# Substitutions across the interface of a helical minibinder and a *Vibrio* acetyltransferase

The target is a putative acetyltransferase from *Vibrio*; the sequence may be one domain of it.

Target sequence: MDTVITTLNDSDKDNVFDLLTDPGVMRFLGPRRALTLAEAEEWFESAQFEKDRFPFRCAKSGELVGFCGMKIIEGKRDFGYFIRKKFWGKGLAKQMCQLALSQLSRRYDLSTFHIFIAENNIASQKVAQSLGWVKQKPYQNDHESGHLYQIVQE

Starting minibinder, the first template: DVELTRAQARDIRRRWEVLKAERRAEGLTLEEILEEFAEIIKEEYGIEDLEEAFQAVLDVVYSLWD

Predicted starting complex, target first:
């Protein structure tokens, strides 16, 4: 199954709500709970202004898959992604990361990028391993303990 | 690049909720409120570029990973 970078439009709203109101998806994201529909709608509105986070579509169906990109907070270039549950276990996280990093490499030195992965987020740890990212020091964010991973480009 | 401290990010998150509630009640759009807040943050934190301040605010208040 293949995914492509796209632009977000109003027809994607229900799929964004599906993503953000799913407690399984949100387990390691944001407030670590499903968002309310009001919160999800506001997030959808805000997503149109983001420049370094990309929406992704299923190449075959055109359906929104998820988001992948970078933000800068607390002096770090912090990489991340999240995917609708129906698209889990299909190799899409790796593809999204590769495509997002290819785009971001046009503006940024990717060696400055890191991603935090919680200790009990086994799926994301496997994605990091498959991409050859380097597990670094232990780290604790406001929600859980885990490790920082150094982004590595081929 | 804008590099916010942890204390600055915490300040931005708290103040955002207050401003957003006030301006929504006045009928402003999310974009208008974000623009106003970015200008405030830009001035208070000595950020040179408004677009960088806007993106820094977005990263703090609407990011889903950390």
């Amino acid at each position: 199954m293949d995914t492509v970078i796209t632009t977000l439009n109003d027809s994607d709203k229900d799929n964004v709500f599906d993503l953000l109101t799913d407690p399984g998806v949100m387990r390691f994201l944001g407030p670590r709970r499903a968002l309310t529909l009001a919160e999800a709608e506001e997030w959808f509105e805000s997503a149109q202004f983001e420049k370094d986070r990309f929406p992704f579509r299923c190449a075959k169906s055109g359906e929104l898959v998820g988001f992948c990109g970078m933000k800068i907070i607390e002096g770090k270039r912090d990489f991340g992604y999240f995917i609708r549950k129906k698209f889990w276990g299909k190799g899409l996280a790796k593809q999204m990361c590769q495509l997002a990093l290819s785009q971001l490499s046009r503006r940024y030195d990717l060696s400055t990028f890191h991603i935090f992965i919680a200790e009990n987020n086994i799926a994301s740890q496997k994605v990091a391993q498959s991409l050859g990212w380097v597990k670094q020091k232990p780290y604790q964010n406001d929600h859980e303990s885990g490790h920082l991973y150094q982004i590595v480009q081929e | 690049d804008v590099e916010l401290t942890r204390a600055q990010a915490r300040d931005i998150r708290r103040r955002w909720e207050v401003l957003k509630a006030e301006r929504r009640a006045e009928g402003l759009t999310l974009e208008e409120i974000l623009e106003e807040f970015a200008e405030i943050i830009k001035e208070e934190y000595g950020i040179e570029d408004l677009e960088e301040a806007f993106q820094a605010v977005l990263d703090v208040v609407y990011s889903l990973w950390d």

The structures described here are computed models, and whether each change strengthens or weakens binding is likewise a computational prediction that no experiment has confirmed.

## From helix 1 to the C-terminal loop

Step 1 combines K20L in helix 1, E31M in helix 2, Q55D in helix 3 and L64Q in the C-terminal loop. The set is predicted to bind far worse, so the template is unchanged. In the template, Lys20 forms a salt bridge with target Glu42, Glu31 touches target Phe49, and the Gln55 side chain hydrogen-bonds to the backbone of Phe49. Leu64 lies against target Trp43 and Phe82. The variant yields no reliable bound model, so its new contacts cannot be read. Losing the positive charge at 20 and the nonpolar side chain at 64 may contribute, but the four effects cannot be separated.

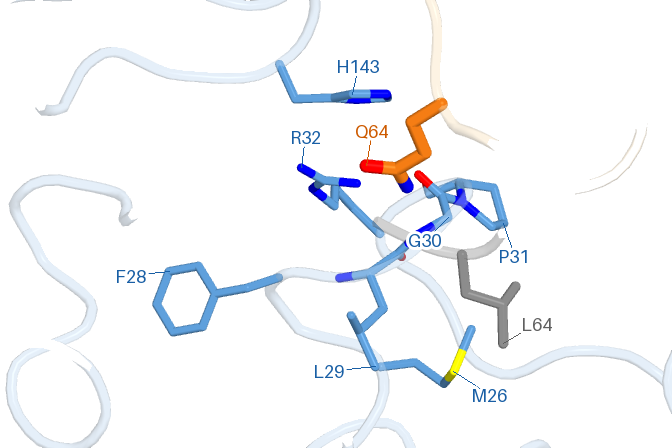
L64Q laid onto the earlier design's pose, with the old side chain gray, the new one orange and target residues blue, including Met26, Gly30 and Arg32. Here and below, any dashes link polar atoms that lie close in one sampled model; the discussion ignores those that don't recur across predictions.

## The N-terminal loop beside target Gly75

Step 2 pairs E3F, in the N-terminal loop, with E44Q in helix 2. Computed binding goes up, and both substitutions enter the template. Glu3 touches only target Gly75, whereas Phe3 reaches Ile72, Gly75 and Arg77. Residue 44 has no lasting target contact before or after. The larger nonpolar surface of Phe3 is therefore the likelier source of the gain, though neither substitution is tested alone.

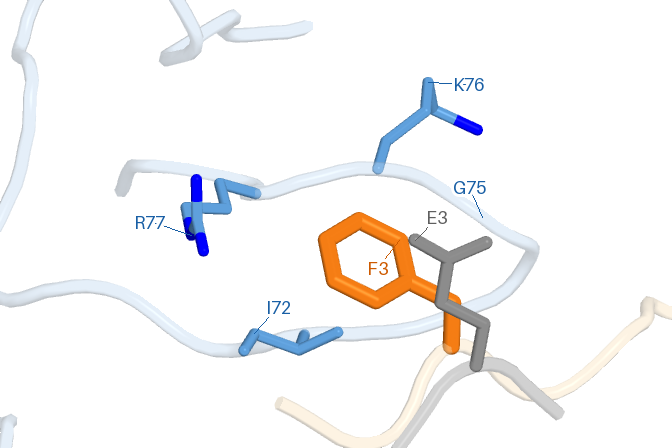
E3F beside target Ile72, Gly75, Lys76 and Arg77.

## The C-terminal tail near target Arg32 and Lys71

Step 3 joins V60A, late in helix 3, to D66N at the last residue. Predicted binding stays about level, and the template keeps Val60 and Asp66. Ala60 loses the contact with target Ile73. Asn66 gives up Asp66's salt bridge with target Arg32 and its hydrogen bond to Asn141, leaving only light contacts. Binder Asp59, meanwhile, gains a salt bridge with target Lys71, which may offset part of the loss.

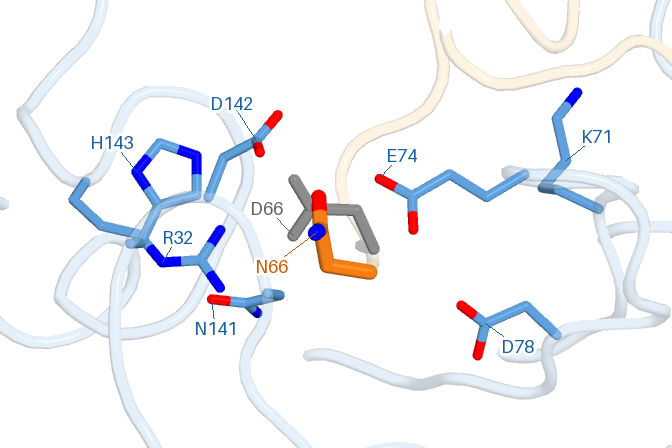
D66N near target Arg32, Asp78, Asn141 and His143.

Step 4 brings together E31K, Q55Y, W65T and, again, D66N. The combination is expected to help, and all four substitutions are carried forward. Lys31 still touches target Phe49, and Tyr55 still lies on Lys51, without Gln55's hydrogen bond to the Phe49 backbone. Trp65 covers a broad patch from Arg53 to Phe82; Thr65 keeps only Gly80 and Phe82, plus a hydrogen bond to Asp78. Asn66 again lacks the salt bridge with Arg32. With so many contacts given up, the interface does not explain the predicted gain, and no single substitution can be credited.

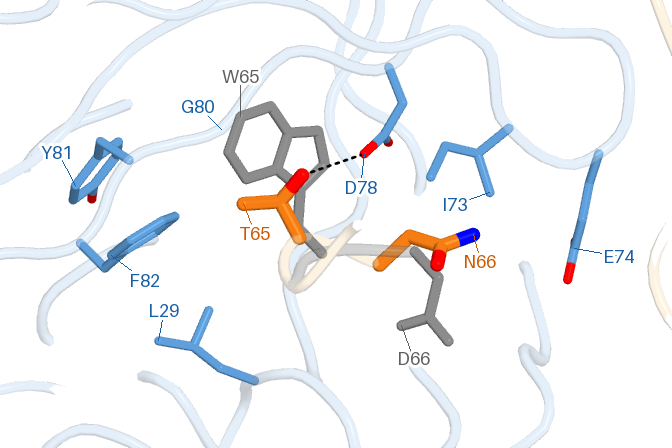
W65T and D66N near target Asp78, Gly80, Tyr81 and Phe82.

Step 5 is S63D alone, in the loop after helix 3. It is predicted to make little difference, and Ser63 stays. Ser63 touches target Lys71 and Ile73; Asp63 retains only Ile73. Although the new side chain is acidic and Lys71 is basic, the model shows no salt bridge between them, which may be why the added charge brings no predicted benefit.

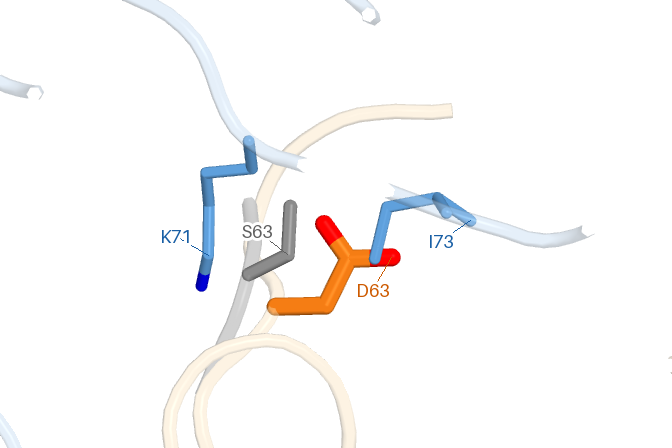
S63D beside target Lys71 and Ile73.

Step 6 tests L64T with N66S. Computed binding goes down, and the template stands. Thr64 keeps Leu64's backbone pairing with target Gly30 and its contacts with Trp43 and Phe82, and adds a hydrogen bond to Arg53, but loses Met26. Ser66 touches Phe116, and its backbone hydrogen-bonds to Asp78. A smaller, more polar residue at 64 probably suits this nonpolar patch less well, although N66S may also matter.

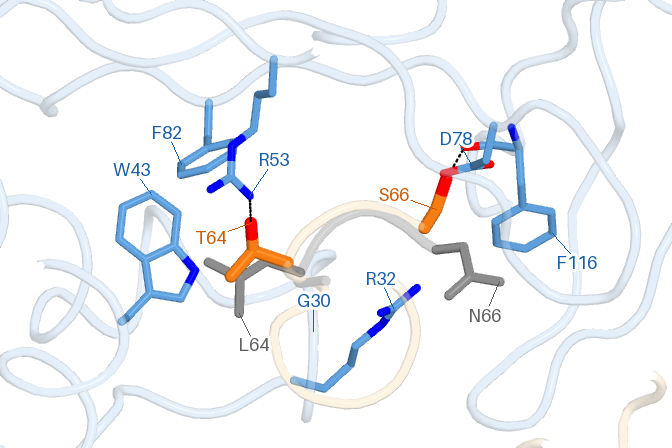
L64T and N66S near target Gly30, Trp43, Arg53, Asp78 and Phe116.

## The Glu42–Phe49 helix and the Trp43–Phe82 patch

Step 7 couples R24S in helix 1 with L30F in helix 2. The pair is predicted to bind worse and is not kept. Arg24 forms salt bridges with target Glu42 and Glu45; Ser24 makes no lasting contact. Phe30 touches the same residues as Leu30: Glu42, Glu45, Ser46 and Phe49. The lost charge pairing is the plainer explanation, but a cost from the bulkier Phe30 cannot be excluded.

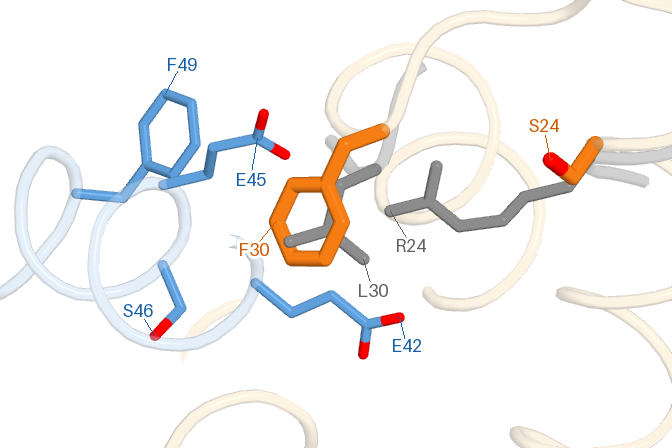
L30F and R24S facing target Glu42, Glu45, Ser46 and Phe49.

Step 8 sets L30G beside L64F. Here the predicted loss is large, and both leucines remain in the template. Gly30 has no side chain to cover the target helix, and only its backbone hydrogen-bonds, to Glu45. Phe64 touches more residues than Leu64, among them Leu20 and Leu35, yet loses the backbone pairing with Gly30. Tyr62 also loses its hydrogen bond to Glu42. The missing side chain at 30 plausibly weighs heavily, though the pair is not separated.

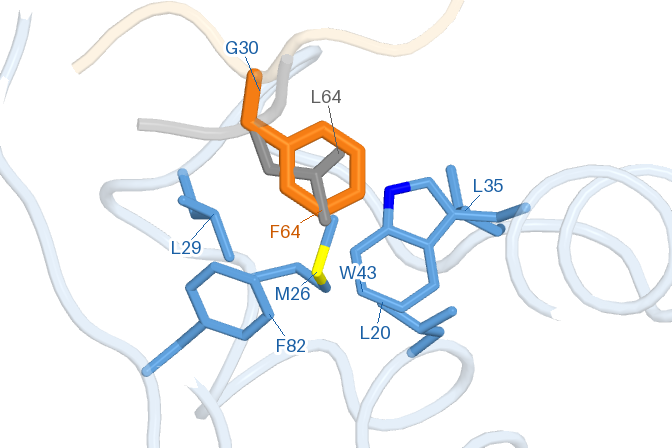
L64F among target Leu20, Met26, Leu35, Trp43 and Phe82.

Step 9 combines D59E, in helix 3, with L64V. It is expected to hurt, so the template does not change. Asp59 bridges to target Lys71, and its side chain hydrogen-bonds to the Ile72 backbone. Glu59 loses both interactions while remaining close to the like-charged Glu50. Val64 preserves every listed contact of Leu64. The longer acid at 59 is thus the likelier cause, but a cost from the smaller Val64 remains possible.

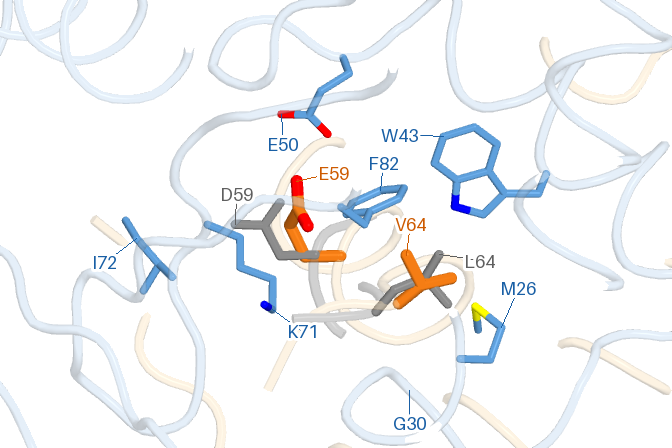
L64V and D59E near target Met26, Trp43, Glu50, Lys71 and Ile72.

## Helix 3 and the two ends of the chain

Step 10 changes four positions: K31E, Y55E, L58M and N66F. Predicted binding falls, and none is adopted. Glu31 still touches target Phe49, Glu55 gains a salt bridge with Lys51, and Met58 adds Ser46 to Leu58's contact with Phe49. Phe66 reaches Leu29, Tyr81, Ile115 and Phe116. These local contacts look at least as rich as before, so they do not explain the decline.

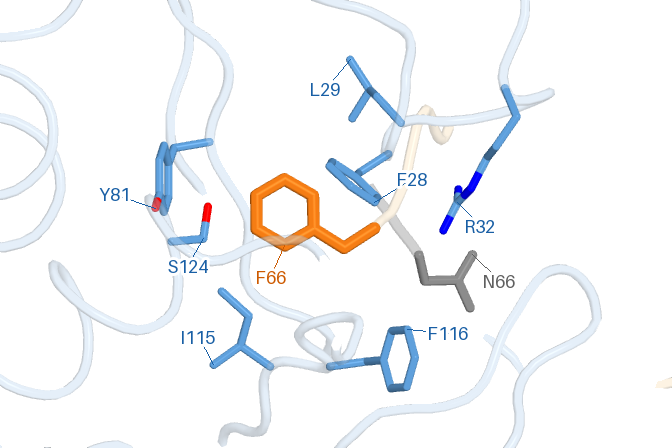
N66F among target Leu29, Tyr81, Ile115 and Phe116.

Step 11 joins D1T, at the N-terminus, to Y62S near the end of helix 3. The outcome is a predicted loss, and Asp1 and Tyr62 stay. Thr1 cannot keep Asp1's salt bridge with target Arg77. Ser62 loses Tyr62's contacts with Glu42, Trp43 and Ser46, while its backbone still hydrogen-bonds to Trp43 and new hydrogen bonds reach Glu50 and Lys71. The small serine probably cannot replace the area covered by the tyrosine ring, but D1T may share the blame.

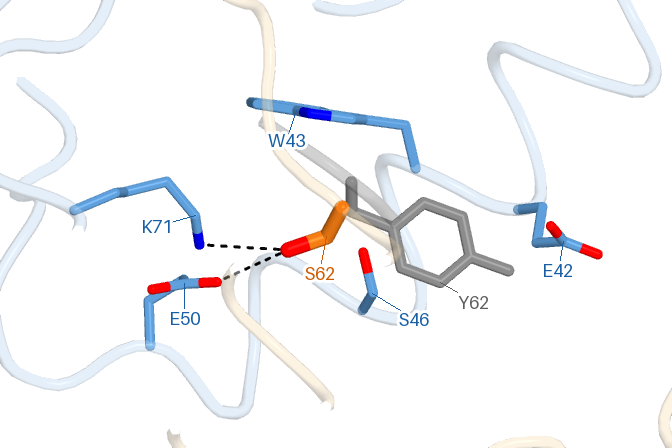
Y62S near target Glu42, Trp43, Ser46, Glu50 and Lys71.

Step 12 applies D1S, V2E, Y55N and L58I together. Computed binding drops, leaving the template as it is. Ser1 loses the salt bridge with target Arg77 and the contact with Ile72, and Glu2 makes no lasting contact. Asn55 still touches Lys51, and Ile58 still touches Phe49. The lost charge pair at the N-terminus may contribute, but the result belongs to the whole set.

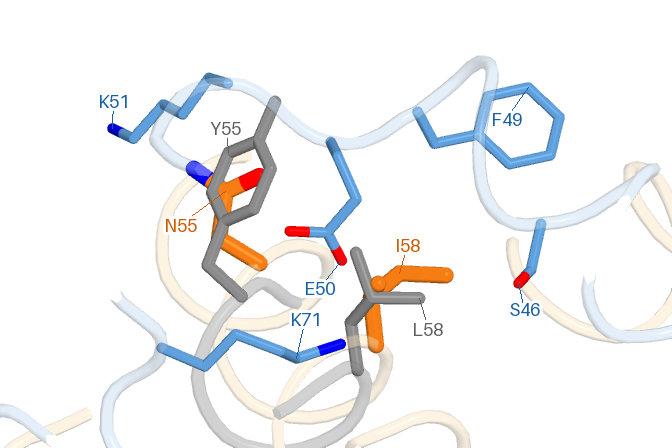
L58I and Y55N near target Ser46, Phe49, Glu50 and Lys51.

Step 13 places L4K, in the N-terminal loop, alongside Y55M. Predicted binding is about the same, and neither substitution is kept. Lys4 loses Leu4's backbone pairing with target Gly75, while Met55 touches both Glu50 and Lys51. Asp1 loses its contacts with Ile72 and Arg77, yet binder Glu51 gains a salt bridge with Lys51. These opposing changes may roughly cancel.

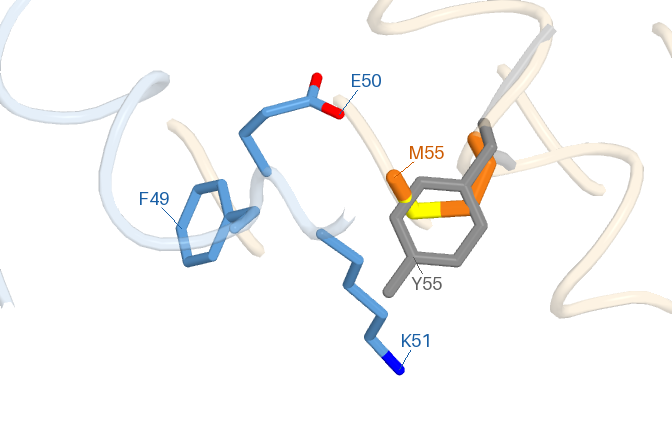
Y55M beside target Phe49, Glu50 and Lys51.

## Around target Phe49, Gly75 and Trp43, and along helix 1

Step 14 isolates L58M in helix 3. It leaves computed binding essentially level, and Leu58 is retained. Met58 keeps the contact with target Phe49 and adds Ser46. Both side chains are flexible and nonpolar, which probably makes them near equivalents here.

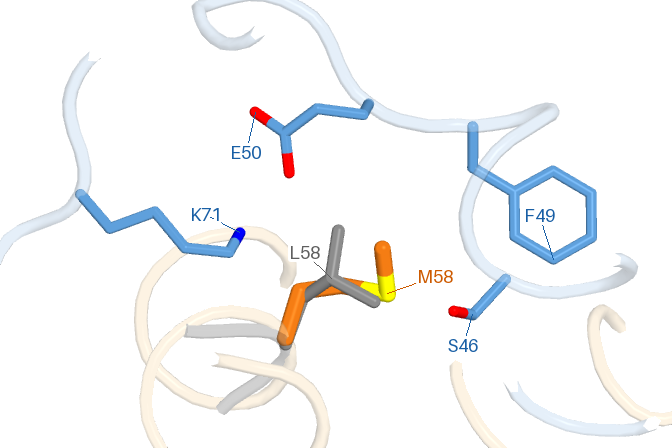
L58M near target Ser46, Phe49, Glu50 and Lys71.

Step 15 is L4M alone. No clear change is predicted, and the template retains Leu4. The backbone pairing with target Gly75 persists. Since that contact comes from the backbone, exchanging one nonpolar side chain for another plausibly matters little.

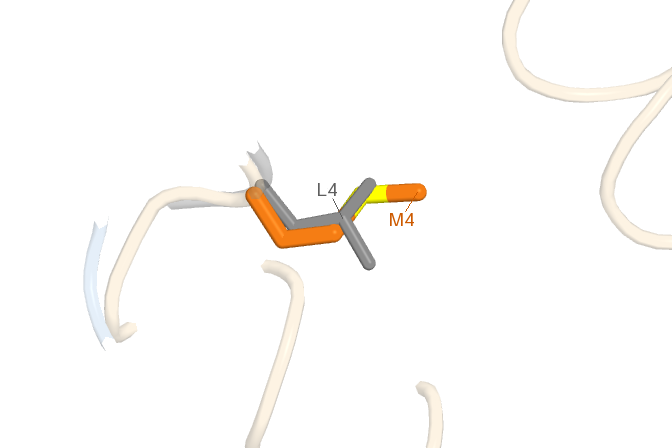
L4M in the N-terminal loop, with no target residue close enough to be drawn.

Step 16 tests L34F in helix 2 by itself. It is predicted to bind worse, and Leu34 remains. Both side chains touch target Phe49. More distant contacts disappear, including Phe3 with Arg77, but nothing at position 34 clearly explains the loss; the bulkier ring may simply fit less well.

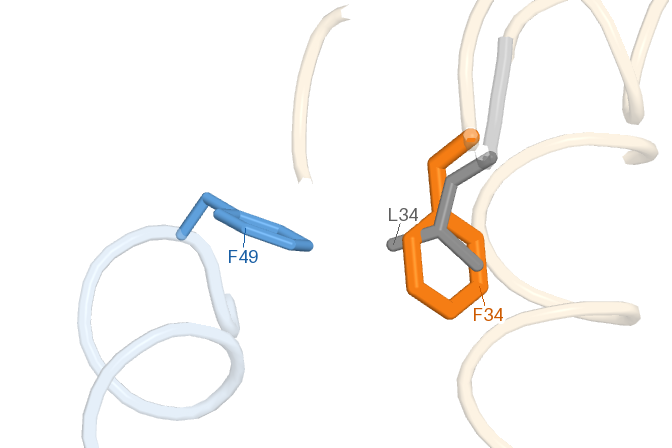
L34F facing target Phe49.

Step 17 puts L64Y on its own. Computed binding goes down, and Leu64 stays. Tyr64 keeps target Trp43 and gains Pro31 and Leu35, but loses Met26, Phe82 and the backbone pairing with Gly30. The larger, partly polar side chain probably suits this site less well than leucine.

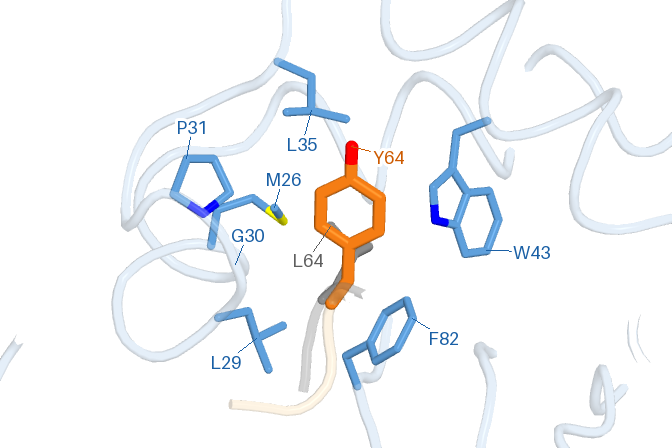
L64Y near target Met26, Gly30, Pro31, Trp43 and Phe82.

Step 18 combines K20R in helix 1 with F54L in helix 3. The two together are expected to hurt, and the template is kept. Arg20 preserves both the contact and the salt bridge with target Glu42. Leu54, however, loses Phe54's contact with Phe49. That lost aromatic contact is the likelier reason, though F54L is not tested alone.

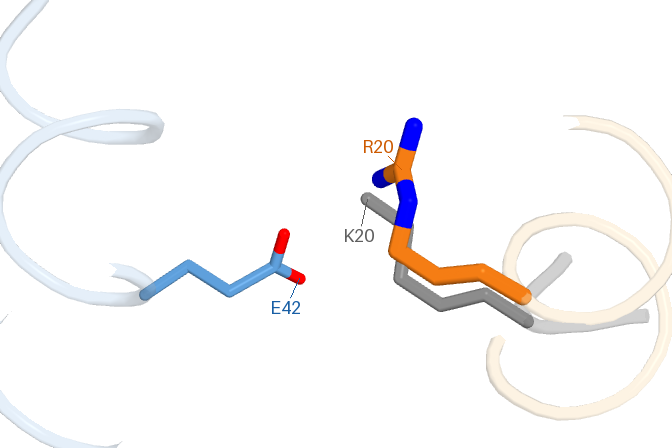
K20R beside target Glu42.

Step 19 is A9D alone, in helix 1. It is predicted to bind better, and Asp9 joins the template. Ala9 makes no lasting target contact; the Asp9 side chain hydrogen-bonds to the backbone of target Glu74. This added polar contact plausibly accounts for the gain.

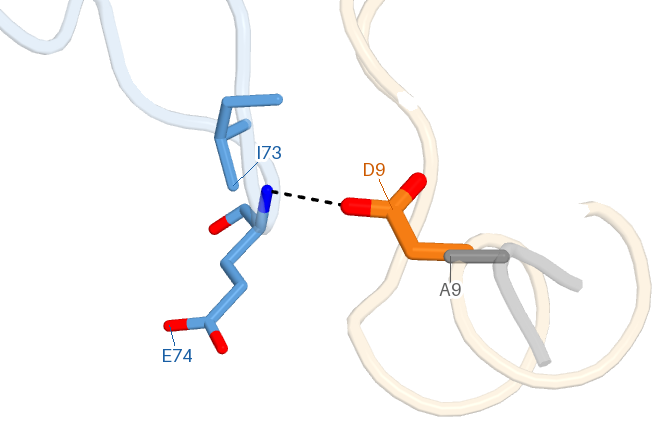
A9D near target Ile73 and Glu74.

## The resulting design

The best design carries E3F, A9D, E31K, E44Q, Q55Y, W65T and D66N, and is predicted to bind far better than the starting minibinder.

Final sequence: DVFLTRAQDRDIRRRWEVLKAERRAEGLTLKEILEEFAEIIKEQYGIEDLEEAFYAVLDVVYSLTN

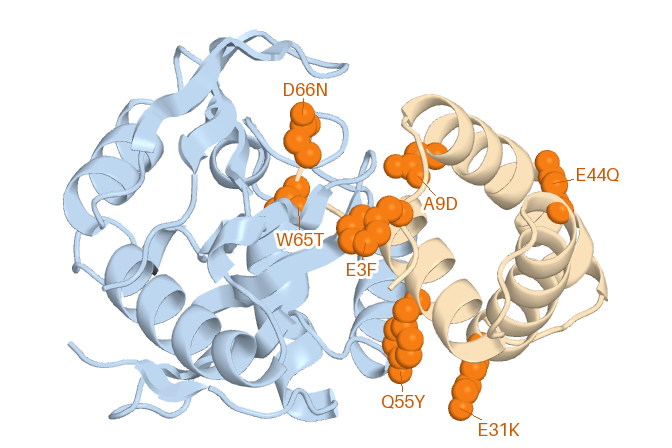
The whole final complex, with the target pale blue, the binder pale orange and the side chains that differ from the start shown as orange spheres.

## What this target wants from a binder

At the target's Ile72–Arg77 edge, the predictions favor Phe3 for nonpolar reach and Asp9 for a hydrogen bond to the Glu74 backbone. Only A9D is isolated. Position 4 tolerates methionine, and Asp1's salt bridge is of uncertain value, since step 13 loses it without a clear predicted cost.

Against acidic Glu42 and Glu45, basic residues at 20 and 24 make chemical sense, although neither position is varied alone. Nearby, a sizeable nonpolar residue at 30 and the broad ring of Tyr62 appear useful; the evidence against glycine and serine there comes from combined substitutions.

Around Phe49, Leu34 is favored over phenylalanine in a direct test, while position 58 accepts leucine or methionine. Phe54 seems preferable to leucine, with the doubt that K20R came with it. Asp59 suits Lys71 and the Ile72 backbone, and lengthening it to glutamate looks unwise.

Leu64 is the most consistent preference: every set that replaces it is predicted to bind worse, and tyrosine fails on its own. In the tail, Thr65 and Asn66 are favored only as part of a set, so their separate worth is unknown. The main cautions are to avoid stripping nonpolar cover from Trp43 and Phe49, to avoid removing positive charge opposite Glu42, and not to assume that more contacts mean stronger predicted binding.